Our starting design is a 90-residue minibinder that lays its second and third helices across chloramphenicol phosphotransferase from Hyphomonadaceae.

The target sequence: MPAIVVLNGTSSAGKSSLARALQQAATRNLLHVQMDAFLGMQPRRLNNHPDAFVFRPVEGADPPEIAIETGAFCQQLLDGMRRSVKALADAGLDLVVDDVWLQGSEQQAYEALLREHTVHFVGVYASLEACEARERARGDRDLGQARWQHARVHVNARYDLEVDTTEATPAQAAEVIAKRFEL

The starting binder: MLSFEELAEEYREKLKELVEVREKLAAGDDFEKYMDEYYDLQEELKDLYKELVKMAKSEEQRAEADELQDEMFEERIEFLRVMNKKHEEQ

Co-folded model of the target and the binder:
């Protein structure tokens, strides 16, 4: 029976580091399915395009916030990612999925697609201060995205486990997940 | 291997180039060409920033890296405004 772990949290909560640490902690060969890898398949002309992800500075926000609007093409691409998770699971592959739930419908999509599988939903939390510090230190994203996402990505989510990476290392959080789900 | 100061100067020079490319995009010049150039420069600036952070030894060097990132962020805000305006006009 394939193991499927879906991580949800802000882009700066440490999900990718956690997924890699989980790959090391687990006895199973978990494949890391990344939302960012799928987004990276797009041609450059779709960067900040109304059909894809549009990044919008929030007027008057201090500190700065950058909202993300998800256009129809990008919604289709991310649906394709979640259908690919089903295809990999049907092939018997063990997965850790690194996702950011911006629309509020993502969990229901996973539940419907993976109804014949056991899926573990993990909420990945960190304090806003930690998320913003990591965003600045990474330098690979516009500042303000973590602040906008922090209040939004967990709304109405129902997790099998919640982990907090504010103080815990990726290895520590990964051990909790691996033990809980016998990975 | 460049020093912190040499990398910081290279960062400033590339950020100036980035601003110039954004101005060409705003003017409507050869969109695909300048979008490619913009994103190539942005990736180079991300790599330079990571090196600056790794090399910073003093509080003054860390503060300079932070200032450069703030300048980049100001440019990124202008870029997003230009692109969002163009898409609204279509």
């Amino acid at each position: 029976m394939p193991a499927i772990v879906v991580l949800n949290g802000t882009s700066s909560a440490g999900k990718s580091s956690l997924a890699r640490a989980l790959q090391q902690a687990a006895t199973r060969n978990l494949l890391h399915v990344q939302m960012d890898a799928f987004l990276g398949m797009q041609p450059r002309r779709l960067n900040n395009h109304p059909d894809a992800f549009v990044f919008r500075p929030v007027e008057g926000a201090d500190p700065p916030e950058i909202a993300i609007e998800t256009g129809a093409f990008c919604q289709q691409l991310l649906d394709g990612m979640r259908r690919s998770v089903k295809a990999l699971a049907d092939a018997g592959l063990d997965l850790v999925v690194d996702d950011v739930w911006l629309q509020g419908s993502e969990q229901q999509a996973y539940e419907a697609l993976l109804r014949e599988h056991t899926v573990h939903f993990v909420g990945v939390y960190a304090s806003l201060e930690a998320c913003e510090a990591r965003e600045r230190a990474r330098g690979d994203r516009d500042l303000g995205q973590a602040r906008w996402q922090h209040a939004r990505v967990h709304v109405n989510a129902r997790y099998d486990l919640e982990v907090d990476t504010t103080e815990a290392t990726p290895a520590q959080a990964a051990e909790v997940i691996a033990k809980r789900f016998e990975l | 291997m460049l020093s912190f100061e040499e990398l910081a100067e290279e960062y400033r020079e590339k950020l100036k180039e980035l601003v110039e490319v954004r101005e060409k995009l705003a003017a409507g010049d050869d969109f695909e060409k300048y979008m490619d150039e913009y994103y190539d420069l942005q990736e180079e600036l991300k790599d330079l920033y990571k090196e600056l952070v790794k090399m910073a030894k003093s509080e003054e060097q860390r503060a300079e890296a932070d200032e450069l990132q703030d300048e980049m962020f100001e440019e990124r805000i202008e870029f997003l405004r230009v692109m969002n305006k163009k898409h609204e006009e279509q």

The binder's second helix offers Asp36 and Asp40 to the target's Arg44. Its third helix pairs Asp70 and Arg76 with the target's Arg136 and Asp142, rests Ile77 and Leu80 on a hydrophobic patch of target residues Phe55, Pro57 and Ile66, and reaches the target's His49 and Pro50 with His87. Every structure and binding outcome here is a prediction, with no measured affinity behind it.

Taking this as the working design, we begin with D36L/D40W/N84H. By the model, the result is far less likely to bind. Both salt bridges to the target's Arg44 vanish, and neither hydrophobic replacement finds a steady partner. Binder position 84 also trades hydrogen bonds to the target's Asn48 and Phe55 backbone for packing against Arg56. The lost polar pairings are a plausible cause.

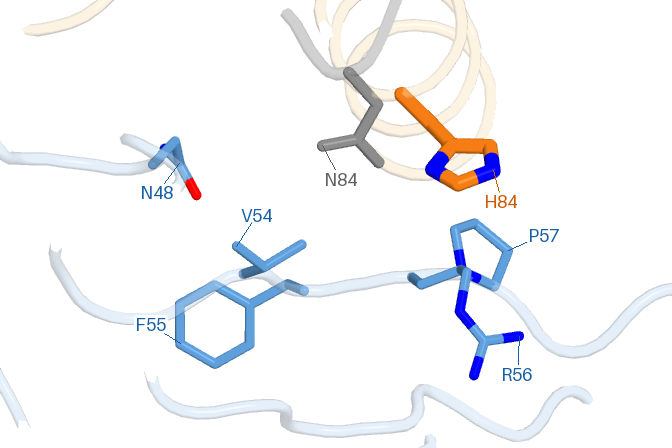
N84H near target Asn48, Phe55 and Arg56, with the old side chain gray, the new one orange and the target blue. Each close-up shows one of several predicted models, with close polar atoms joined by dashes; some don't hold up in repeat predictions, and the text doesn't count them.

Q69E/R76A makes binding far less likely in the model. The binder's Glu69 forms a salt bridge with target Arg136, but gives up glutamine's hydrogen bond to that residue's backbone and its packing there and on Leu143. The binder's Ala76 cannot reach target Asp142. Either loss could be responsible.

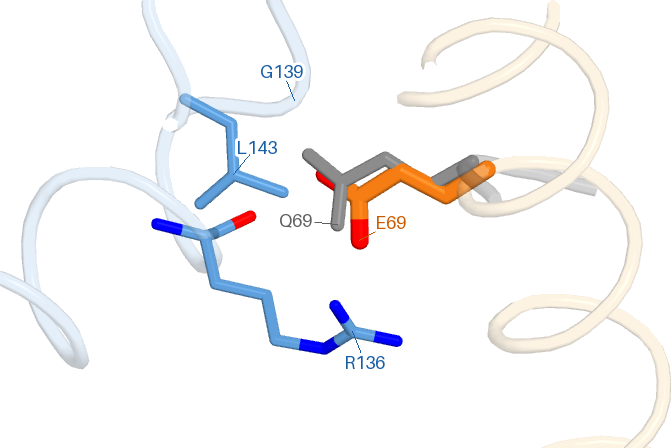
Q69E beside target Arg136, Gly139 and Leu143.

With M35K/Y49F, both in the second helix, the design is predicted to be more likely to bind. Where methionine had no steady contact, the binder's Lys35 hydrogen-bonds to the target backbone at Arg45 and Asn47. That may outweigh losing the tyrosine's bond to the backbone of target Arg136, though the substitutions are not separated. This becomes the working design.

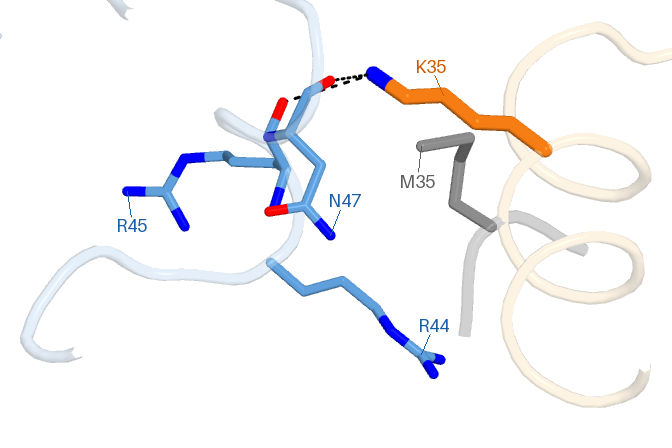
M35K beside target Arg44, Arg45 and Asn47.

Next comes D66H/R81F/N84F, which the model finds less likely to bind. The phenylalanines pack around the target's Val54, Arg56 and Pro57, at the price of a salt bridge to its Glu59 and a hydrogen bond to its Phe55 backbone. Binder position 66 lets go of target Arg136. Added packing apparently fails to repay these losses.

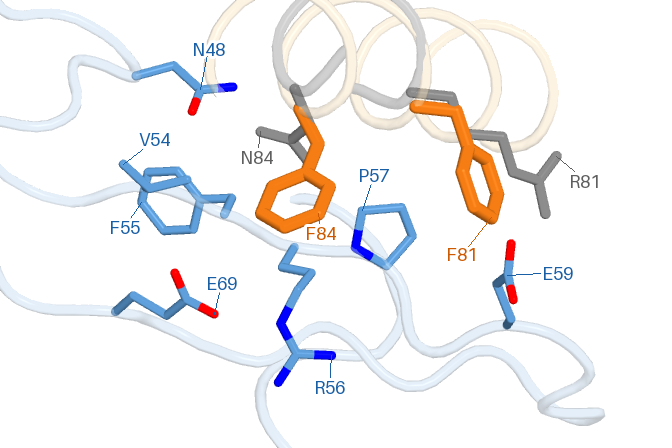
N84F and R81F along target Val54, Arg56, Pro57 and Glu59.

K35M/D70N/H87N leaves the predicted chance of binding about the same. The binder's Asn70 holds target Arg136 by a hydrogen bond instead of a salt bridge, and its Asn87 keeps target Asn48 and Pro50 while losing His49. The lysine's backbone bonds go, perhaps offset by binder Asp36 pairing again with target Arg44. We keep the working design.

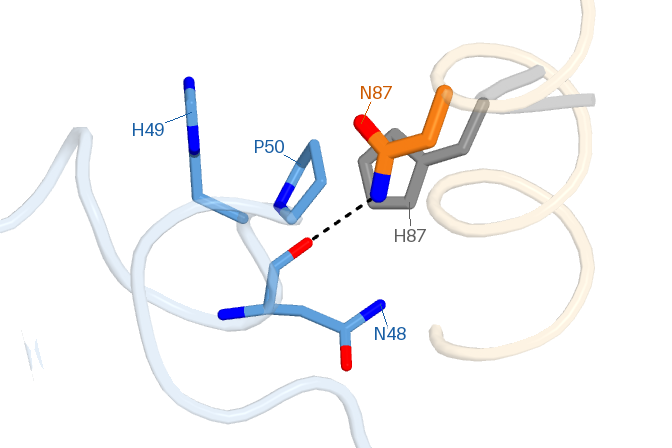
H87N beside target Asn48, His49 and Pro50.

Now take F73A/I77R/H87Y, along the third helix. The model makes this design more likely to bind. The binder's Ala73 still touches target Leu143, its Arg77 lies against target Pro57 and Pro64, and its Tyr87 covers target His49 and Pro50 without histidine's backbone bond. Binder Asp66 also gains a salt bridge to target Arg136, possibly because the phenylalanine has made room. We carry all three forward.

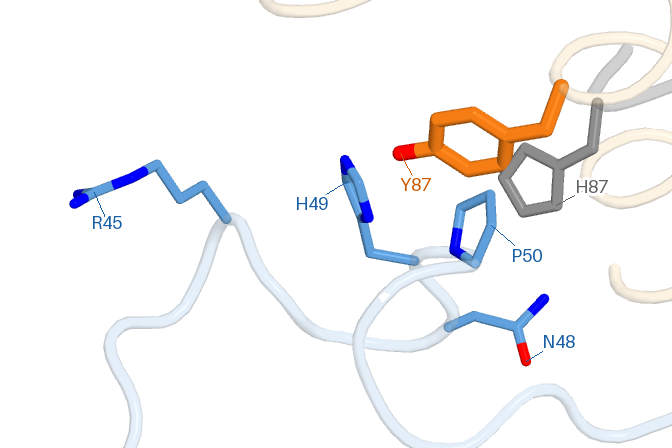
H87Y beside target Asn48, His49 and Pro50.

After D66K/R81Y/N84E, binding is about as likely as before, by the model. The binder's Lys66 puts a positive charge near target Arg136, and its Tyr81 loses target Glu59. Its Glu84 forms a salt bridge with target Arg56 as binder Glu88 loses one. These contacts do not readily explain the even outcome.

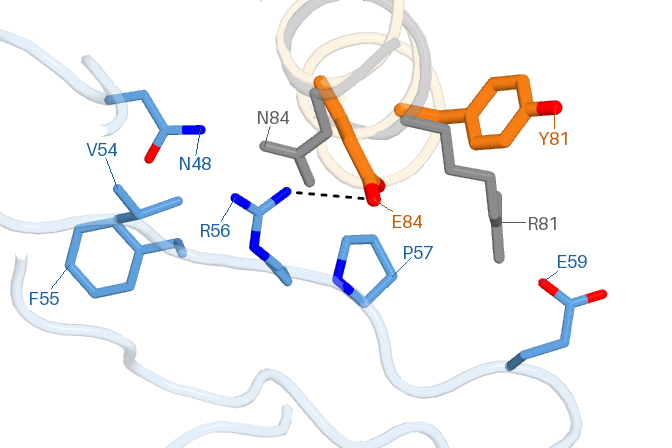
N84E and R81Y near target Arg56, Pro57 and Glu59.

K35R/D66E produces no real change in the predicted likelihood of binding. Both charges are conserved, yet the binder's Arg35 packs against target Arg45 instead of bonding to its backbone, and its Glu66 only grazes target Arg136. The earlier bonds therefore seem dispensable.

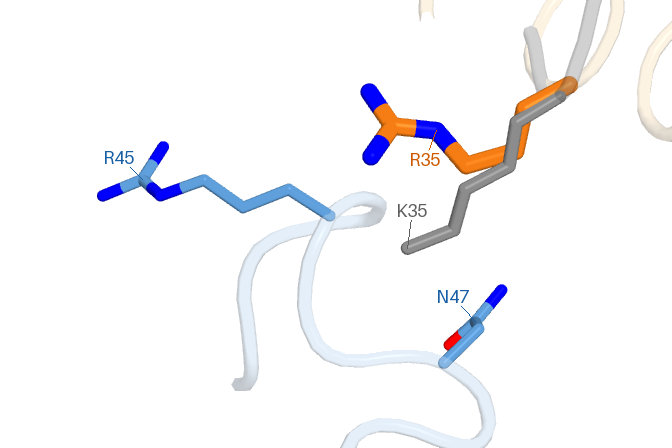
K35R beside target Arg45 and Asn47.

The design carrying E74K/R76F/Y87F is less likely to bind, by the model. Binder position 74 has no steady contact either way. The binder's Phe76 lies against target Arg141 and Asp142 but cannot form a salt bridge, while its Phe87 stays on target His49 and Pro50 and adds Asn48. The missing charge or the missing hydroxyl could matter.

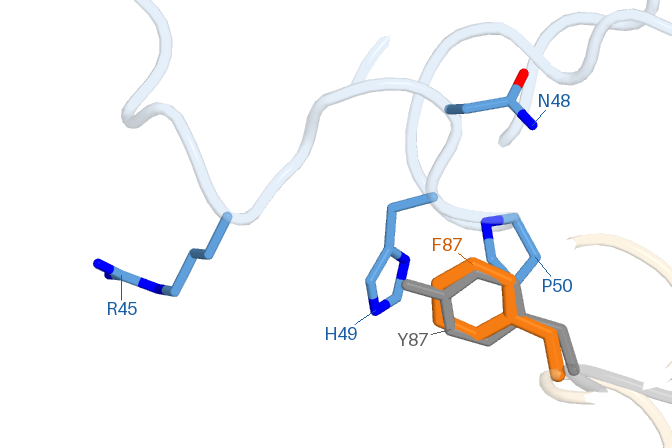
Y87F beside target Asn48, His49 and Pro50.

For D40Y/R76N/R81Y, the predicted chance of binding falls. Salt bridges to the target's Arg44, Asp142 and Glu59 all disappear. The binder's Asn76 bonds to the backbone of target Arg141 instead, which seems a poor exchange for so much charge pairing.

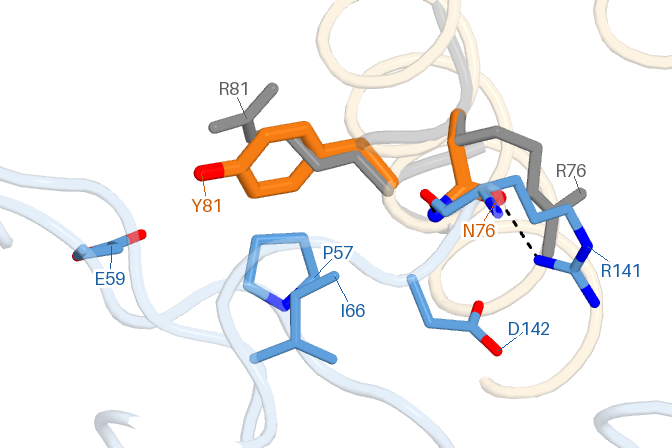
R76N and R81Y near target Pro57, Glu59, Arg141 and Asp142.

D40S/R81W comes out of the model about as likely to bind as the working design. The binder's Ser40 still hydrogen-bonds to target Arg44, and its Asp36 takes over the salt bridge. Its Trp81 lies across target Pro57 and Glu59. A small polar residue may suffice when a neighbour supplies the charge.

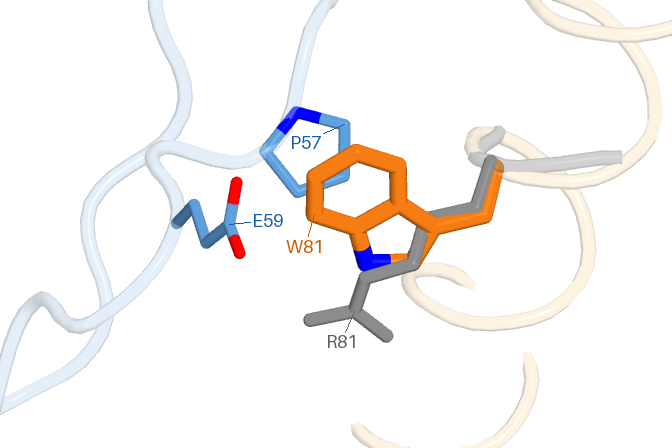
R81W beside target Pro57 and Glu59.

With K35H/D40N, the modelled likelihood of binding holds roughly steady. The binder's Asn40 hydrogen-bonds to target Arg44, and its Asp36 again supplies the salt bridge. Binder position 35 leaves the backbone of target Arg45 to rest against Arg44, so that arginine remains well surrounded.

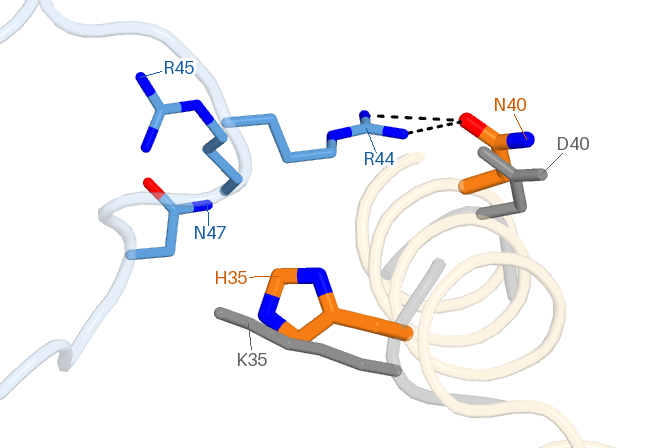
K35H and D40N near target Arg44, Arg45 and Asn47.

Then we have Y39H/L80F, predicted to be neither more nor less likely to bind. The binder's His39 still bonds to target Asn47 but no longer packs against Arg44. Its Phe80 covers the same hydrophobic patch as leucine and extends to target Asp142. The patch appears to accept a larger group without clearly rewarding it.

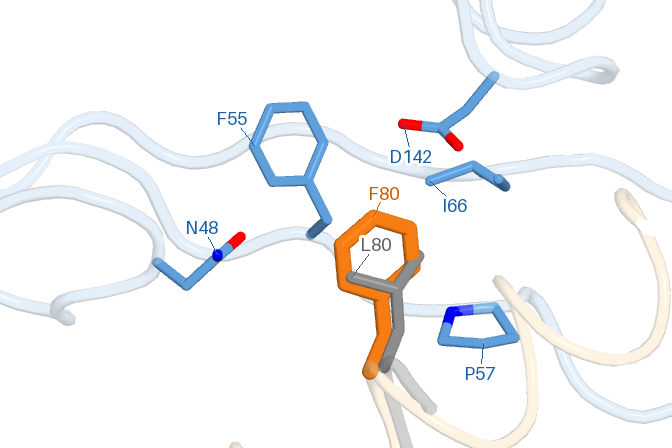
L80F among target Phe55, Pro57, Ile66 and Asp142.

M72A/M83V gives a design more likely to bind, by the model. Before and after, binder position 72 has no steady contact and position 83 only brushes target Asn48, so direct contacts do not explain the gain. Trimming the methionines may let the helices settle differently: binder Phe49 now meets target Gly139, and binder Arg77 reaches target Ile66. Both substitutions join the working design.

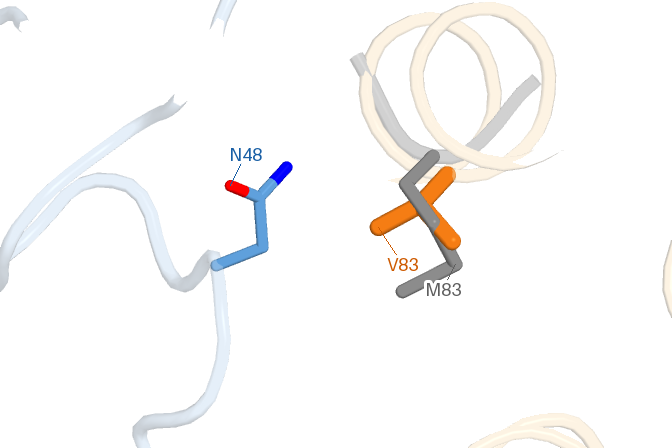
M83V beside target Asn48.

Y39F/R77H/Y87F lowers the computed likelihood of binding. The binder's Phe39 and Phe87 keep the tyrosines' packing partners, while its His77 retains target Pro57 and Ile66 but loses Pro64. Arginine's reach may matter, although the removed hydroxyls cannot be ruled out.

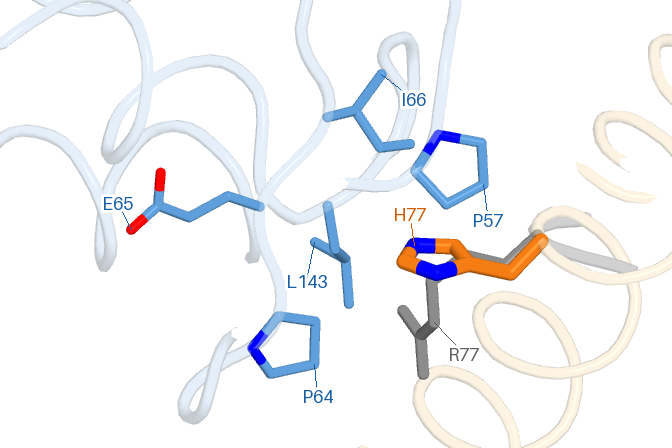
R77H among target Pro57, Pro64 and Ile66.

With K35Q/Y87R, the model says binding is less likely. The binder's Gln35 loses lysine's bonds to the target backbone at Arg45 and Asn47. Its Arg87 adds bonds to the target backbone at Asn47 and Asn48 while keeping His49 and Pro50. Those additions evidently do not rescue the design, and this loop may prefer tyrosine.

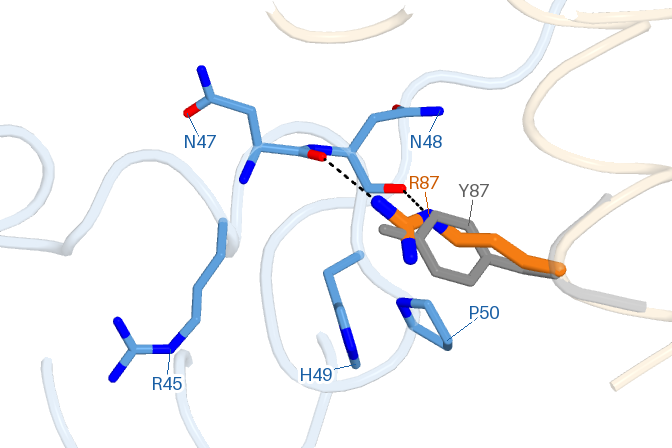
Y87R along target Asn47, Asn48, His49 and Pro50.

Consider K35Y/R76N, which is predicted to be less likely to bind. The binder's Tyr35 keeps the backbone bond to target Asn47 but loses the one to Arg45. Its Asn76 again turns from target Asp142 to Arg141. Since position 35 has tolerated other changes, the broken salt bridge is the likelier cause.

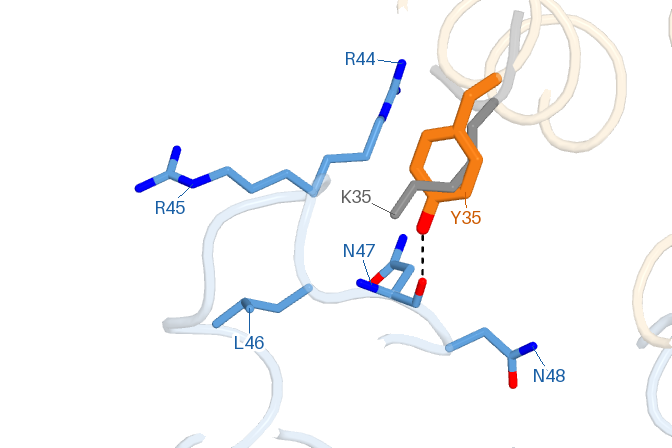
K35Y near target Arg44, Arg45 and Asn47.

E32D/R81K leaves the design about equally likely to bind in the model. Binder position 32 loses only a glancing touch on target Arg45. The binder's Lys81 stays against target Pro57 without bridging to Glu59, again suggesting that this pairing is optional.

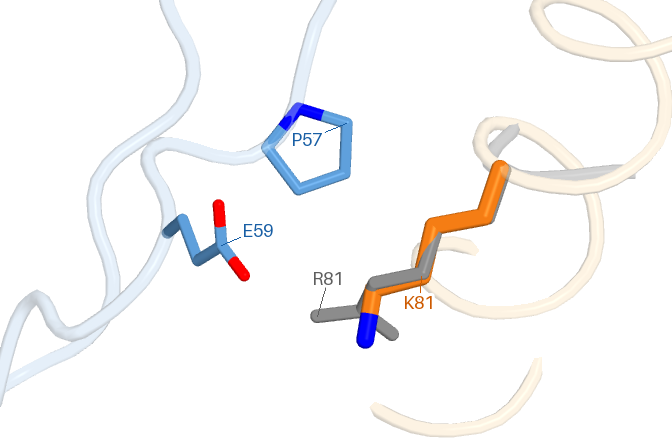
R81K beside target Pro57 and Glu59.

The best design overall thus carries M35K/Y49F/M72A/F73A/I77R/M83V/H87Y. By the model, it is far more likely to bind than the start, and its interface is predicted with confidence.

Its sequence: MLSFEELAEEYREKLKELVEVREKLAAGDDFEKYKDEYYDLQEELKDLFKELVKMAKSEEQRAEADELQDEAAEERREFLRVVNKKYEEQ

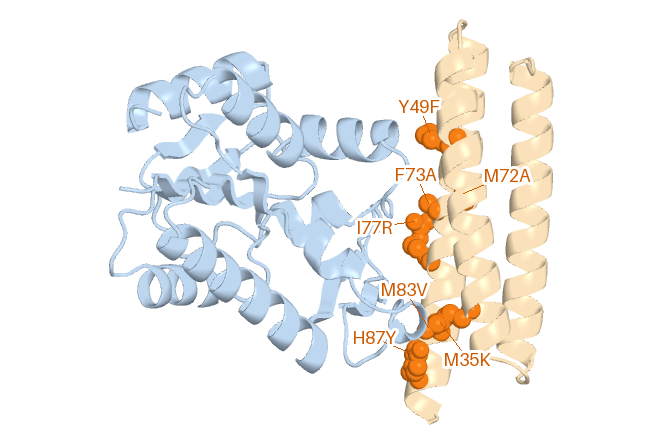
The final complex, with the target pale blue, the binder pale orange and the substituted side chains as orange spheres.

So what does this target want? The predictions favor a hydrophobic centre ringed by polar partners. On the binder, Leu80 and the long Arg77 side chain cover the target's Phe55, Pro57, Pro64 and Ile66. Binder Arg76 pairs with target Asp142, binder Gln69 and Asp70 hold target Arg136, and binder Tyr87 rests on target His49 and Pro50. Target Arg44 suits an acidic or small polar residue at binder position 40, and smaller side chains at binder positions 72 and 83 are favored together. Binder positions 35, 66 and 81 are more forgiving.

The predictions argue against replacing the binder's Arg76 or Tyr87, and against aromatic rings at its positions 40 and 84. Every design that does so fares worse, though always with other substitutions alongside.